Substitutions in a minibinder against an SCP2 sterol-binding domain protein

The target is an SCP2 sterol-binding domain-containing protein from Candidatus Lokiarchaeota archaeon.

Target sequence, possibly a single domain of the protein: MDENLIKEVSKIMEGGMEGPEDILILNELFKQASSEIEDLKEELADINQFVGQMIISDKDFKWWVKMGDGVYDFNKGEAEDPSFTMSANWETMSGMMIGEIDGTSAYMSGDLQIEGDLQNTIAYGDYLGLVADILQEE

Starting sequence of the 64-residue minibinder: MKFFKERARYFFLFIAIIALLAIRRRGGEESEEEYRRAVEYTEERLEKRGDYEMLRLFRRLLYQ

Computed backbone of the complex, before any changes:
Amino acid sequence: MDENLIKEVSKIMEGGMEGPEDILILNELFKQASSEIEDLKEELADINQFVGQMIISDKDFKWWVKMGDGVYDFNKGEAEDPSFTMSANWETMSGMMIGEIDGTSAYMSGDLQIEGDLQNTIAYGDYLGLVADILQEE
Amino acid sequence: MKFFKERARYFFLFIAIIALLAIRRRGGEESEEEYRRAVEYTEERLEKRGDYEMLRLFRRLLYQ
């Protein structure tokens, strides 16, 4: 994994997101970890592949994540046939990603909207949790 | 990257709870089976990680 990328992600998580492009920085680290760490490669091989679409509703910014069949991939933009879609404004999305906003409250208020395959949504959250857990190990 | 672990644990929990709430809002017979599978999957993954504190919290939030 790229040392400069690790430092950039650490800065984002400590100081907060400055803009939507920081999301791509986070995902680049997740992609590198997914290709390099054997436990993560094994986990991805056991997941049936899906694509999730994320949308920042008050900015012109979307990104997708493809996960499973041994792959973690992402890019800015719109996916053709996403399995699920998550949508929130920038304040809500960035706050949830750094742990400052309660996602459950955001969902109940309508600030966070989720549609589509909710099992794949859970699998996505589970995998990100596993990535974070492994990246923390010495 | 100590900050990742705590945030990721709560992130997974939040995603799981939100997905369950969304399944409940759909209604119908398919949503009930979908809900059961989602609960079972979430518990299974938390047990596999050995995160029994988060498993207990998950169950507490579900069964209040």

All structures here are predictions, and all effects on binding are computed from them rather than measured.

The starting sequence serves as the first parent, the running best against which a new design is compared. The first substitution is Ala19→Glu, in the binder's first helix, where the alanine rests against target Ile122. It is predicted to be strongly deleterious. The complex can no longer be modelled with confidence, probably because a larger, charged side chain is a poor partner for an isoleucine, which cannot replace the water a carboxylate gives up.

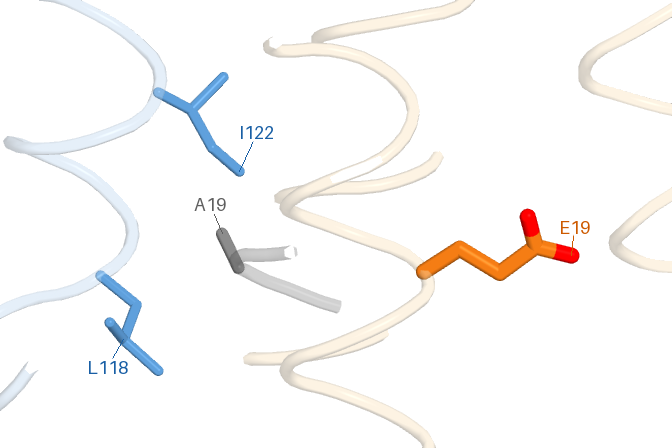
Ala19→Glu laid onto the parent's pose near target Leu118 and Ile122, with the old side chain gray, the new one orange and target residues blue. Here and below, any dashes link polar atoms that lie close in one sampled model; the text counts only contacts that most of the models share.

The next design combines Phe12→Met, Ile18→Trp, Ala19→Phe and Arg25→Ile along the first helix. In the parent, Phe12 covers target Gly125 and Asp126, and Ile18 meets target Gly103, Thr104, Tyr107 and Ile114. Ala19 touches target Ile122, and Arg25 target Tyr107. The design underperforms badly in silico and has no reliable placement. The new rings at 18 and 19 may overfill their sites, though no substitution can be singled out.

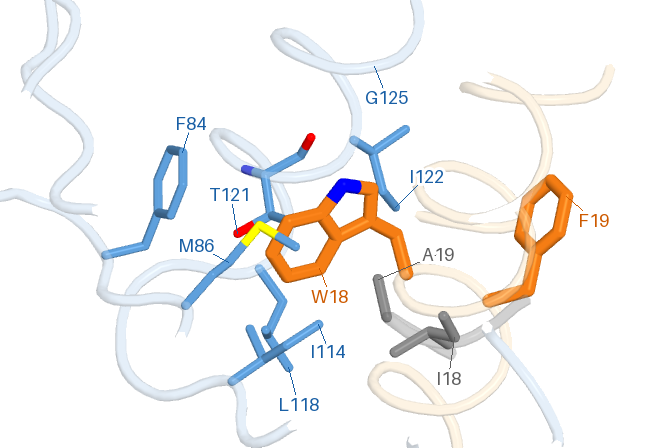
Ile18→Trp and Ala19→Phe laid onto the parent's pose, near target Met86, Ile114, Leu118 and Ile122.

Phe12→Glu alone replaces the ring lying over target Gly125 and Asp126. This is predicted to impair binding, and the bound arrangement becomes uncertain. Glycine leaves a flat patch of helix that a ring can cover, whereas glutamate would probably cover it poorly and be repelled by the neighboring aspartate.

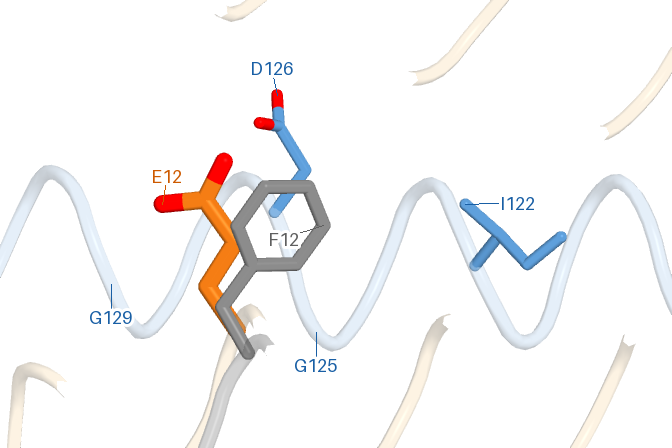
Phe12→Glu beside target Ile122, Gly125, Asp126 and Gly129.

Phe3→Trp and Lys5→His in the first helix come together with Ala38→Glu and Lys48→Gln in the second. Lys5 lies against target Gln136, with a backbone hydrogen bond to it. The others only graze the target: Phe3 at Glu14, Ala38 at Gln119 and Ile122, and Lys48 at Glu43. The set is predicted to be harmful. No trustworthy complex emerges to show why, although making the binder more negative may be unfavorable against this acidic target.

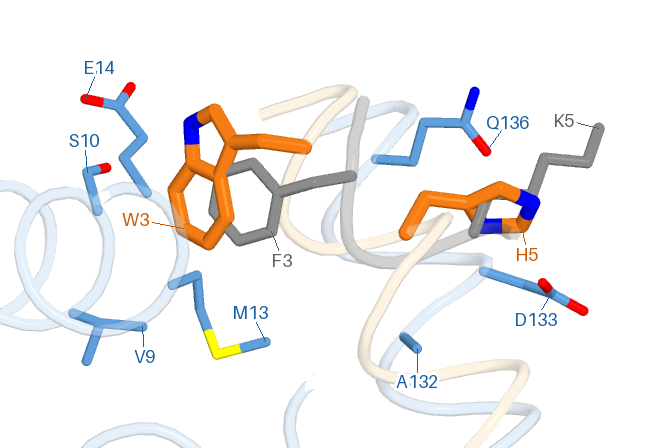
Phe3→Trp and Lys5→His with target Met13, Glu14, Asp133 and Gln136.

Lys5→Arg changes only the lysine next to target Gln136. The design outperforms the parent in silico by a wide margin and replaces it. The arginine still touches Gln136, reaches target Ala132 and forms a salt bridge with target Asp133, which its longer reach and broad guanidinium group probably allow. Nearby, binder Met1 gains a backbone hydrogen bond to target Ser10, and binder Arg7 a salt bridge with target Glu100, suggesting that this whole end seats better.

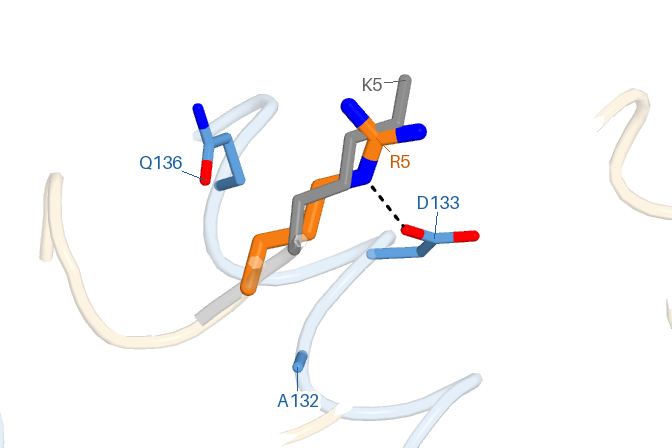
Lys5→Arg with target Ala132, Asp133 and Gln136.

Midway along the first helix, Ile15→Leu shifts the branch point of a side chain touching target Met86 and Thr121. The predicted effect is deleterious. Leucine keeps Met86 but loses Thr121, and the recently gained bonds to target Ser10 and Glu100 disappear. In this parent, the change of shape may disturb how the helix sits.

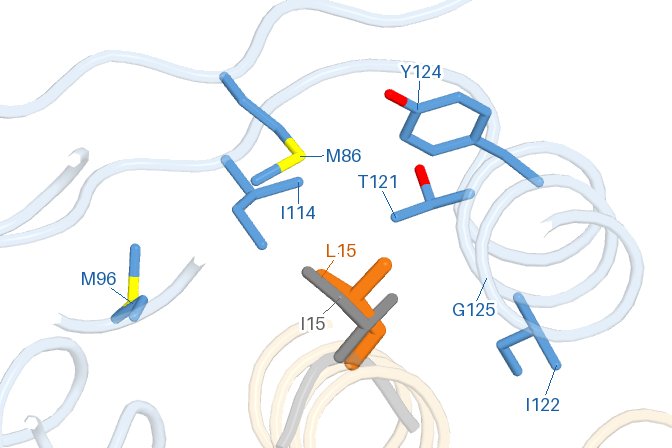
Ile15→Leu among target Met86, Met96, Thr121 and Tyr124.

Phe4→Leu exchanges a ring lodged among target Met13, Phe30, Ala132 and Leu135. It is predicted to be neutral, and the parent stays. Leucine holds all these partners except Phe30, so a medium-sized hydrophobic side chain appears sufficient here.

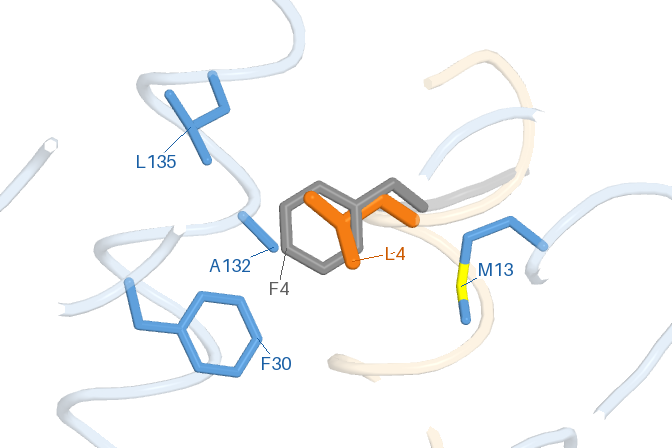
Phe4→Leu among target Met13, Phe30, Ala132 and Leu135.

Another design joins Phe3→Ser, Arg7→Ile, Arg26→Trp and Thr42→Val. Phe3 lies on target Met13 and Glu14. Arg7 hydrogen-bonds to the backbone of target Met13 and Ile98 and pairs with Glu100, while Arg26 bonds to the backbone of target Gly116 and touches Leu118. Thr42, in the second helix, just brushes target Ile122. Binding is predicted to be severely impaired. Ser3 has almost no contact, Ile7 touches target Ile98 and Gly99 without polar bonds, Trp26 finds no stable partner, and Val42 remains marginal. Loosening both ends of the first helix at once is a plausible cause.

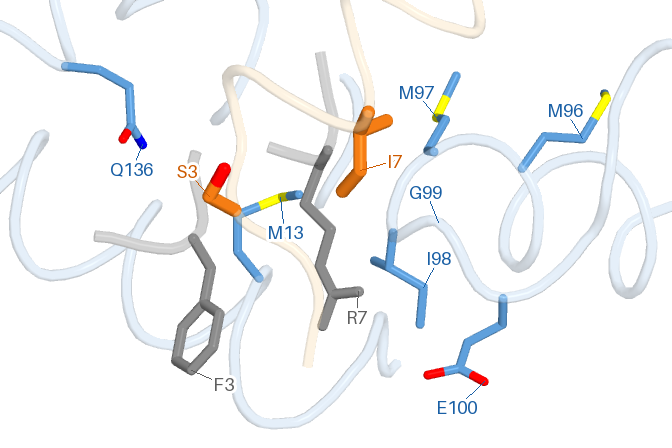
Arg7→Ile and Phe3→Ser with target Met13, Ile98, Gly99, Glu100 and Gln136.

In the second helix, Arg49→Trp replaces a residue that forms a salt bridge with target Asp126 and a hydrogen bond to the backbone of target Gly129. The substitution is predicted to be very harmful, leaving the binder without a dependable position. Tryptophan cannot pair with the aspartate's charge, and its rigid ring may not fit where the flexible arginine does.

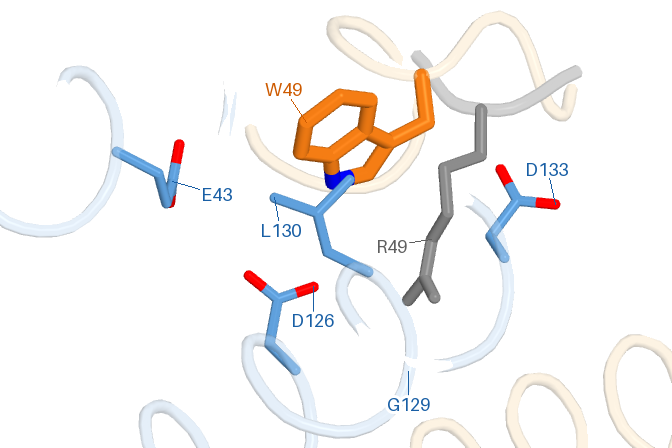
Arg49→Trp near target Asp126, Gly129, Leu130 and Asp133.

Phe11→Leu alters a first-helix residue seated among target Met96, Met97, Tyr124 and Leu128. This design greatly underperforms the parent in silico. Leucine makes only glancing contact with Met96 and Leu128, which suggests that this hydrophobic pocket needs the reach and breadth of the phenyl ring.

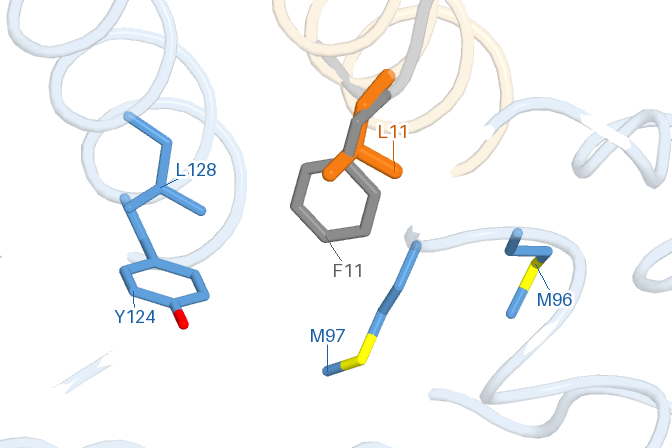
Phe11→Leu among target Met96, Met97, Tyr124 and Leu128.

One helical turn away, Ala8→Met lengthens a side chain that scarcely reaches target Leu128, Gly129 and Ala132. It is predicted to improve binding greatly, and the design becomes the parent. Methionine settles against Leu128 and Ala132, while binder Phe4 adds contacts with target Val9 and Leu29. The flexible, nonpolar chain probably fills space that alanine leaves empty.

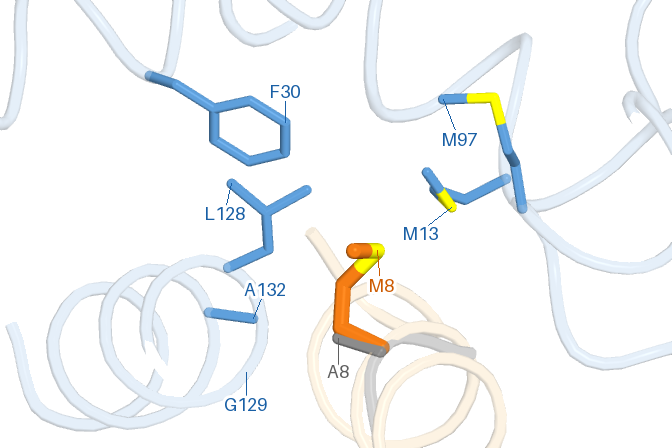
Ala8→Met with target Phe30, Met97, Leu128 and Ala132.

Arg7→Ala, Tyr10→Lys, Leu13→Val and Phe14→His all fall in the binder's first helix. Arg7 bonds to target Met13, Ile98 and Glu100, and Tyr10 touches target Gly99. Leu13 has no persistent partner, and Phe14 lies along the target loop at Gly99, Ile101 and Asp102. The combination is predicted to be beneficial, and all four substitutions pass into the new parent. Ala7 retains only Ile98, Lys10 keeps Gly99, His14 keeps only Asp102, and Val13 stays out of contact. These local changes do not explain the gain. Smaller side chains may let the helix settle, since binder Met8 now reaches target Met97, but the credit cannot be divided.

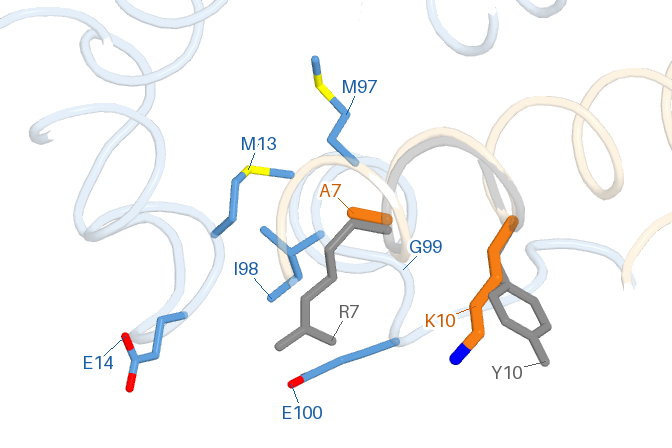
Arg7→Ala and Tyr10→Lys near target Met13, Ile98, Gly99 and Glu100.

The following design carries Ala7→Leu, Phe11→Tyr, Glu34→Lys and Arg49→Lys. Ala7 touches target Ile98, Phe11 occupies its hydrophobic pocket, and Glu34 in the second helix skims target Leu118. Arg49 bonds to target Asp126 and Gly129 and lies along Leu130 and Asp133. Together the substitutions are predicted to be highly deleterious. Leu7 adds target Gly99, but Tyr11 hardly engages the pocket, Lys34 has no lasting contact, and Lys49 keeps only the salt bridge. A hydroxyl in a nonpolar pocket and the reduced contact at 49 are both plausible causes, neither tested alone.

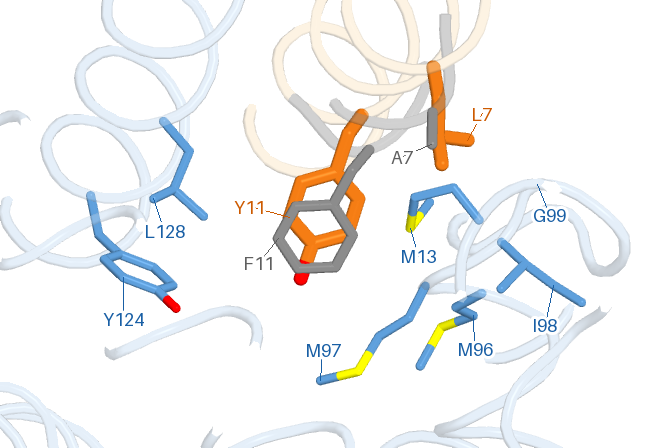
Ala7→Leu and Phe11→Tyr with target Met96, Ile98, Gly99, Tyr124 and Leu128.

Phe3→Gly, Phe4→Trp, Ala16→Val and Ile23→Thr span the first helix. Phe3 covers target Met13 and Glu14, and Phe4 sits among target Val9, Met13, Leu29, Phe30 and Ala132. Ala16 is just within reach of target Ile122, and Ile23 meets target Leu118. In silico, the design underperforms by a large margin. Gly3 loses contact, and Trp4 trades Val9 and Leu29 for target Leu135, while Val16 and Thr23 rest on Ile122 and Leu118, respectively. Glycine may fray the helix just where a bulkier ring must fit, though the effects cannot be separated.

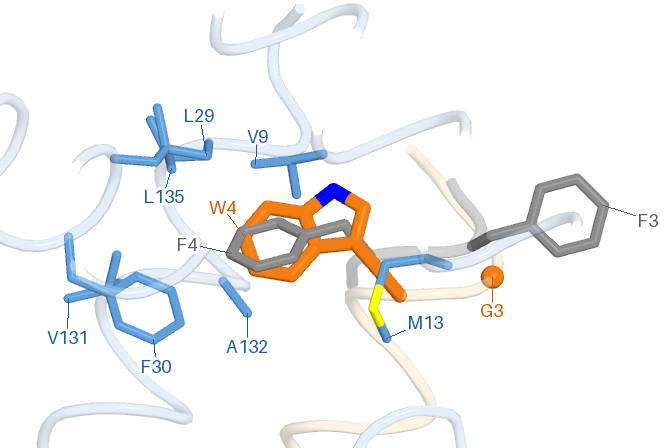
Phe4→Trp and Phe3→Gly near target Val9, Met13, Leu29, Phe30 and Leu135.

Phe12→Tyr adds a hydroxyl to the ring over target Gly125 and Asp126. It is predicted to be harmful. Tyrosine keeps both contacts and even hydrogen-bonds to Asp126, but binder Ile15 and Ile18 both lose target Met96. Accommodating the polar group may shift the helix at the expense of hydrophobic packing.

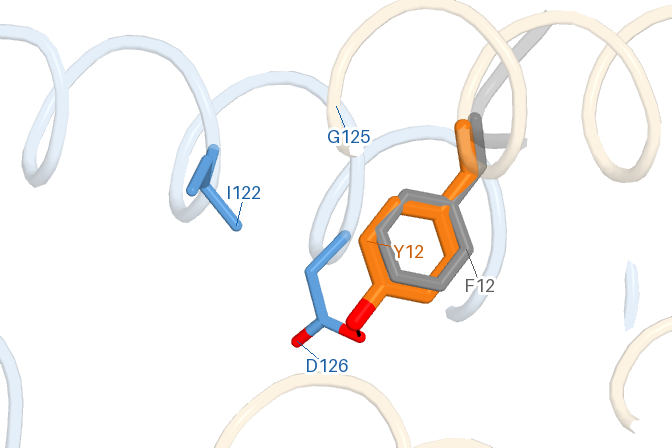
Phe12→Tyr beside target Ile122, Gly125 and Asp126.

Ile15→Leu recurs in the current parent, where the isoleucine touches target Met86, Met96 and Thr121. Here it is predicted to be harmless, though it is not adopted. Leucine keeps Met86 and Thr121 and exchanges Met96 for target Tyr124. Given its earlier predicted cost, tolerance for leucine seems to depend on how the surrounding residues position the helix.

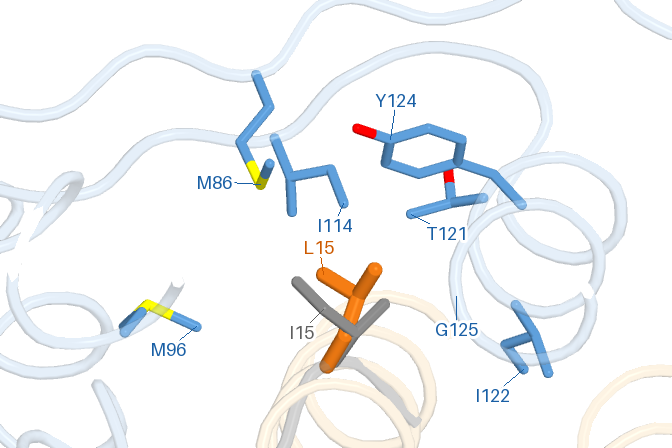
Ile15→Leu with target Met86, Met96, Thr121 and Tyr124.

Phe3→Leu replaces the ring resting on target Met13 and Glu14. The design performs on a par with the parent in silico, and the parent is retained. Leucine makes the same contacts, so nonpolar bulk apparently serves here without aromaticity.

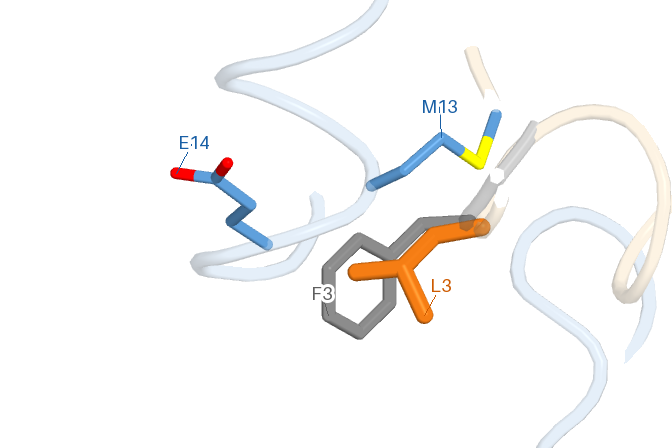
Phe3→Leu beside target Met13 and Glu14.

Phe3→Leu next appears with Phe4→Met, Phe11→Thr and Ile18→Trp. Phe3 and Phe4 both adjoin target Met13, Phe11 fills the pocket of target Met96, Met97, Tyr124 and Leu128, and Ile18 nestles among target Met96, Gly103, Tyr107, Leu112 and Ile114. The set is predicted to impair binding sharply. Leu3 and Met4 preserve most of their contacts, but Thr11 holds only Met96, with a hydrogen bond to its backbone. Trp18 lies on target Ala106, Tyr107 and Leu112, having lost the other partners. Since Phe3→Leu alone is predicted to be neutral, an underfilled site at 11 and an overfilled one at 18 are the likelier causes.

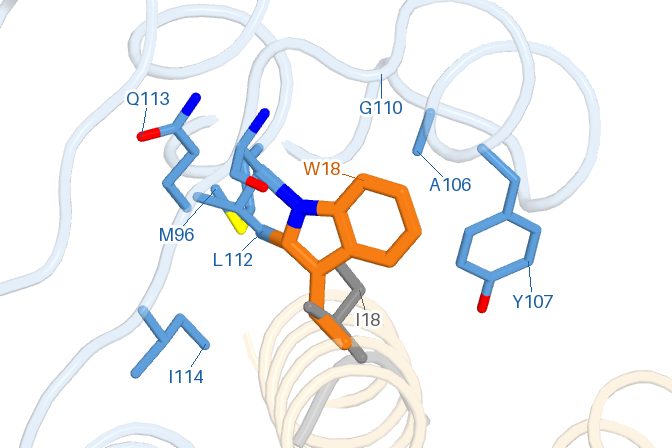
Ile18→Trp among target Met96, Ala106, Tyr107, Leu112 and Ile114.

Ala38→Ser modifies a second-helix residue in faint contact with target Gln119 and Ile122. Its predicted effect is neutral, and it is not carried forward. Serine hydrogen-bonds to Gln119, while binder Tyr41 loses target Ala123. A bond at the rim of the interface probably gains little over bonding to water.

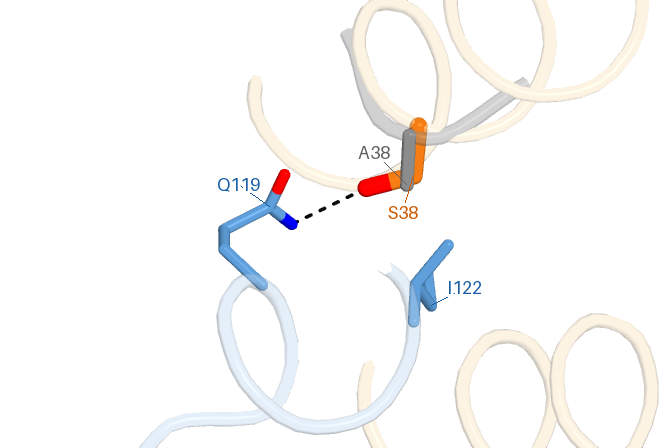
Ala38→Ser near target Gln119 and Ile122.

The best design overall carries Lys5→Arg, Arg7→Ala, Ala8→Met, Tyr10→Lys, Leu13→Val and Phe14→His. It far outperforms the starting design in silico, and its interface is predicted with confidence.

Its sequence is: MKFFREAMRKFFVHIAIIALLAIRRRGGEESEEEYRRAVEYTEERLEKRGDYEMLRLFRRLLYQ

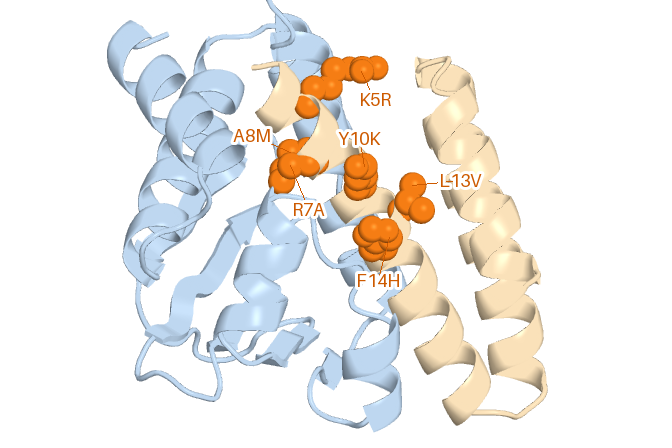
The final complex, with the target pale blue, the binder pale orange and side chains that differ from the start as orange spheres.

Against this target, the predictions favor a binder whose first helix presents a closely fitted hydrophobic face. At its center are a long nonpolar side chain at 8, methionine reaching target Leu128 and Ala132, and phenylalanine at both 11 and 12, one filling the pocket by target Met96 and Tyr124 and the other covering target Gly125. Ile15, Ile18 and a small Ala19 continue this face, although the case for Ile18 rests on its contacts and on combined substitutions. Binder positions 3 and 4 each accept leucine, and 15 does so in one of two settings. Positions 7, 10 and 14, facing the target around its Gly99 loop, do well together as alanine, lysine and histidine.

Beside the hydrophobic face, the predictions favor arginine at binder position 5 for target Asp133 and at 49 for target Asp126. Binder Arg26, Tyr41 and Arg45 supply further modelled polar bonds, though none is tested alone. The predictions disfavor glutamate at 12 or 19, tyrosine at 12, a smaller side chain at 11 and tryptophan at 49, and, less certainly, a polar group at 11 or tryptophan at 18. An added hydrogen bond alone brings no predicted gain at 12 or 38, whereas the largest gains accompany fuller nonpolar packing and a new salt bridge.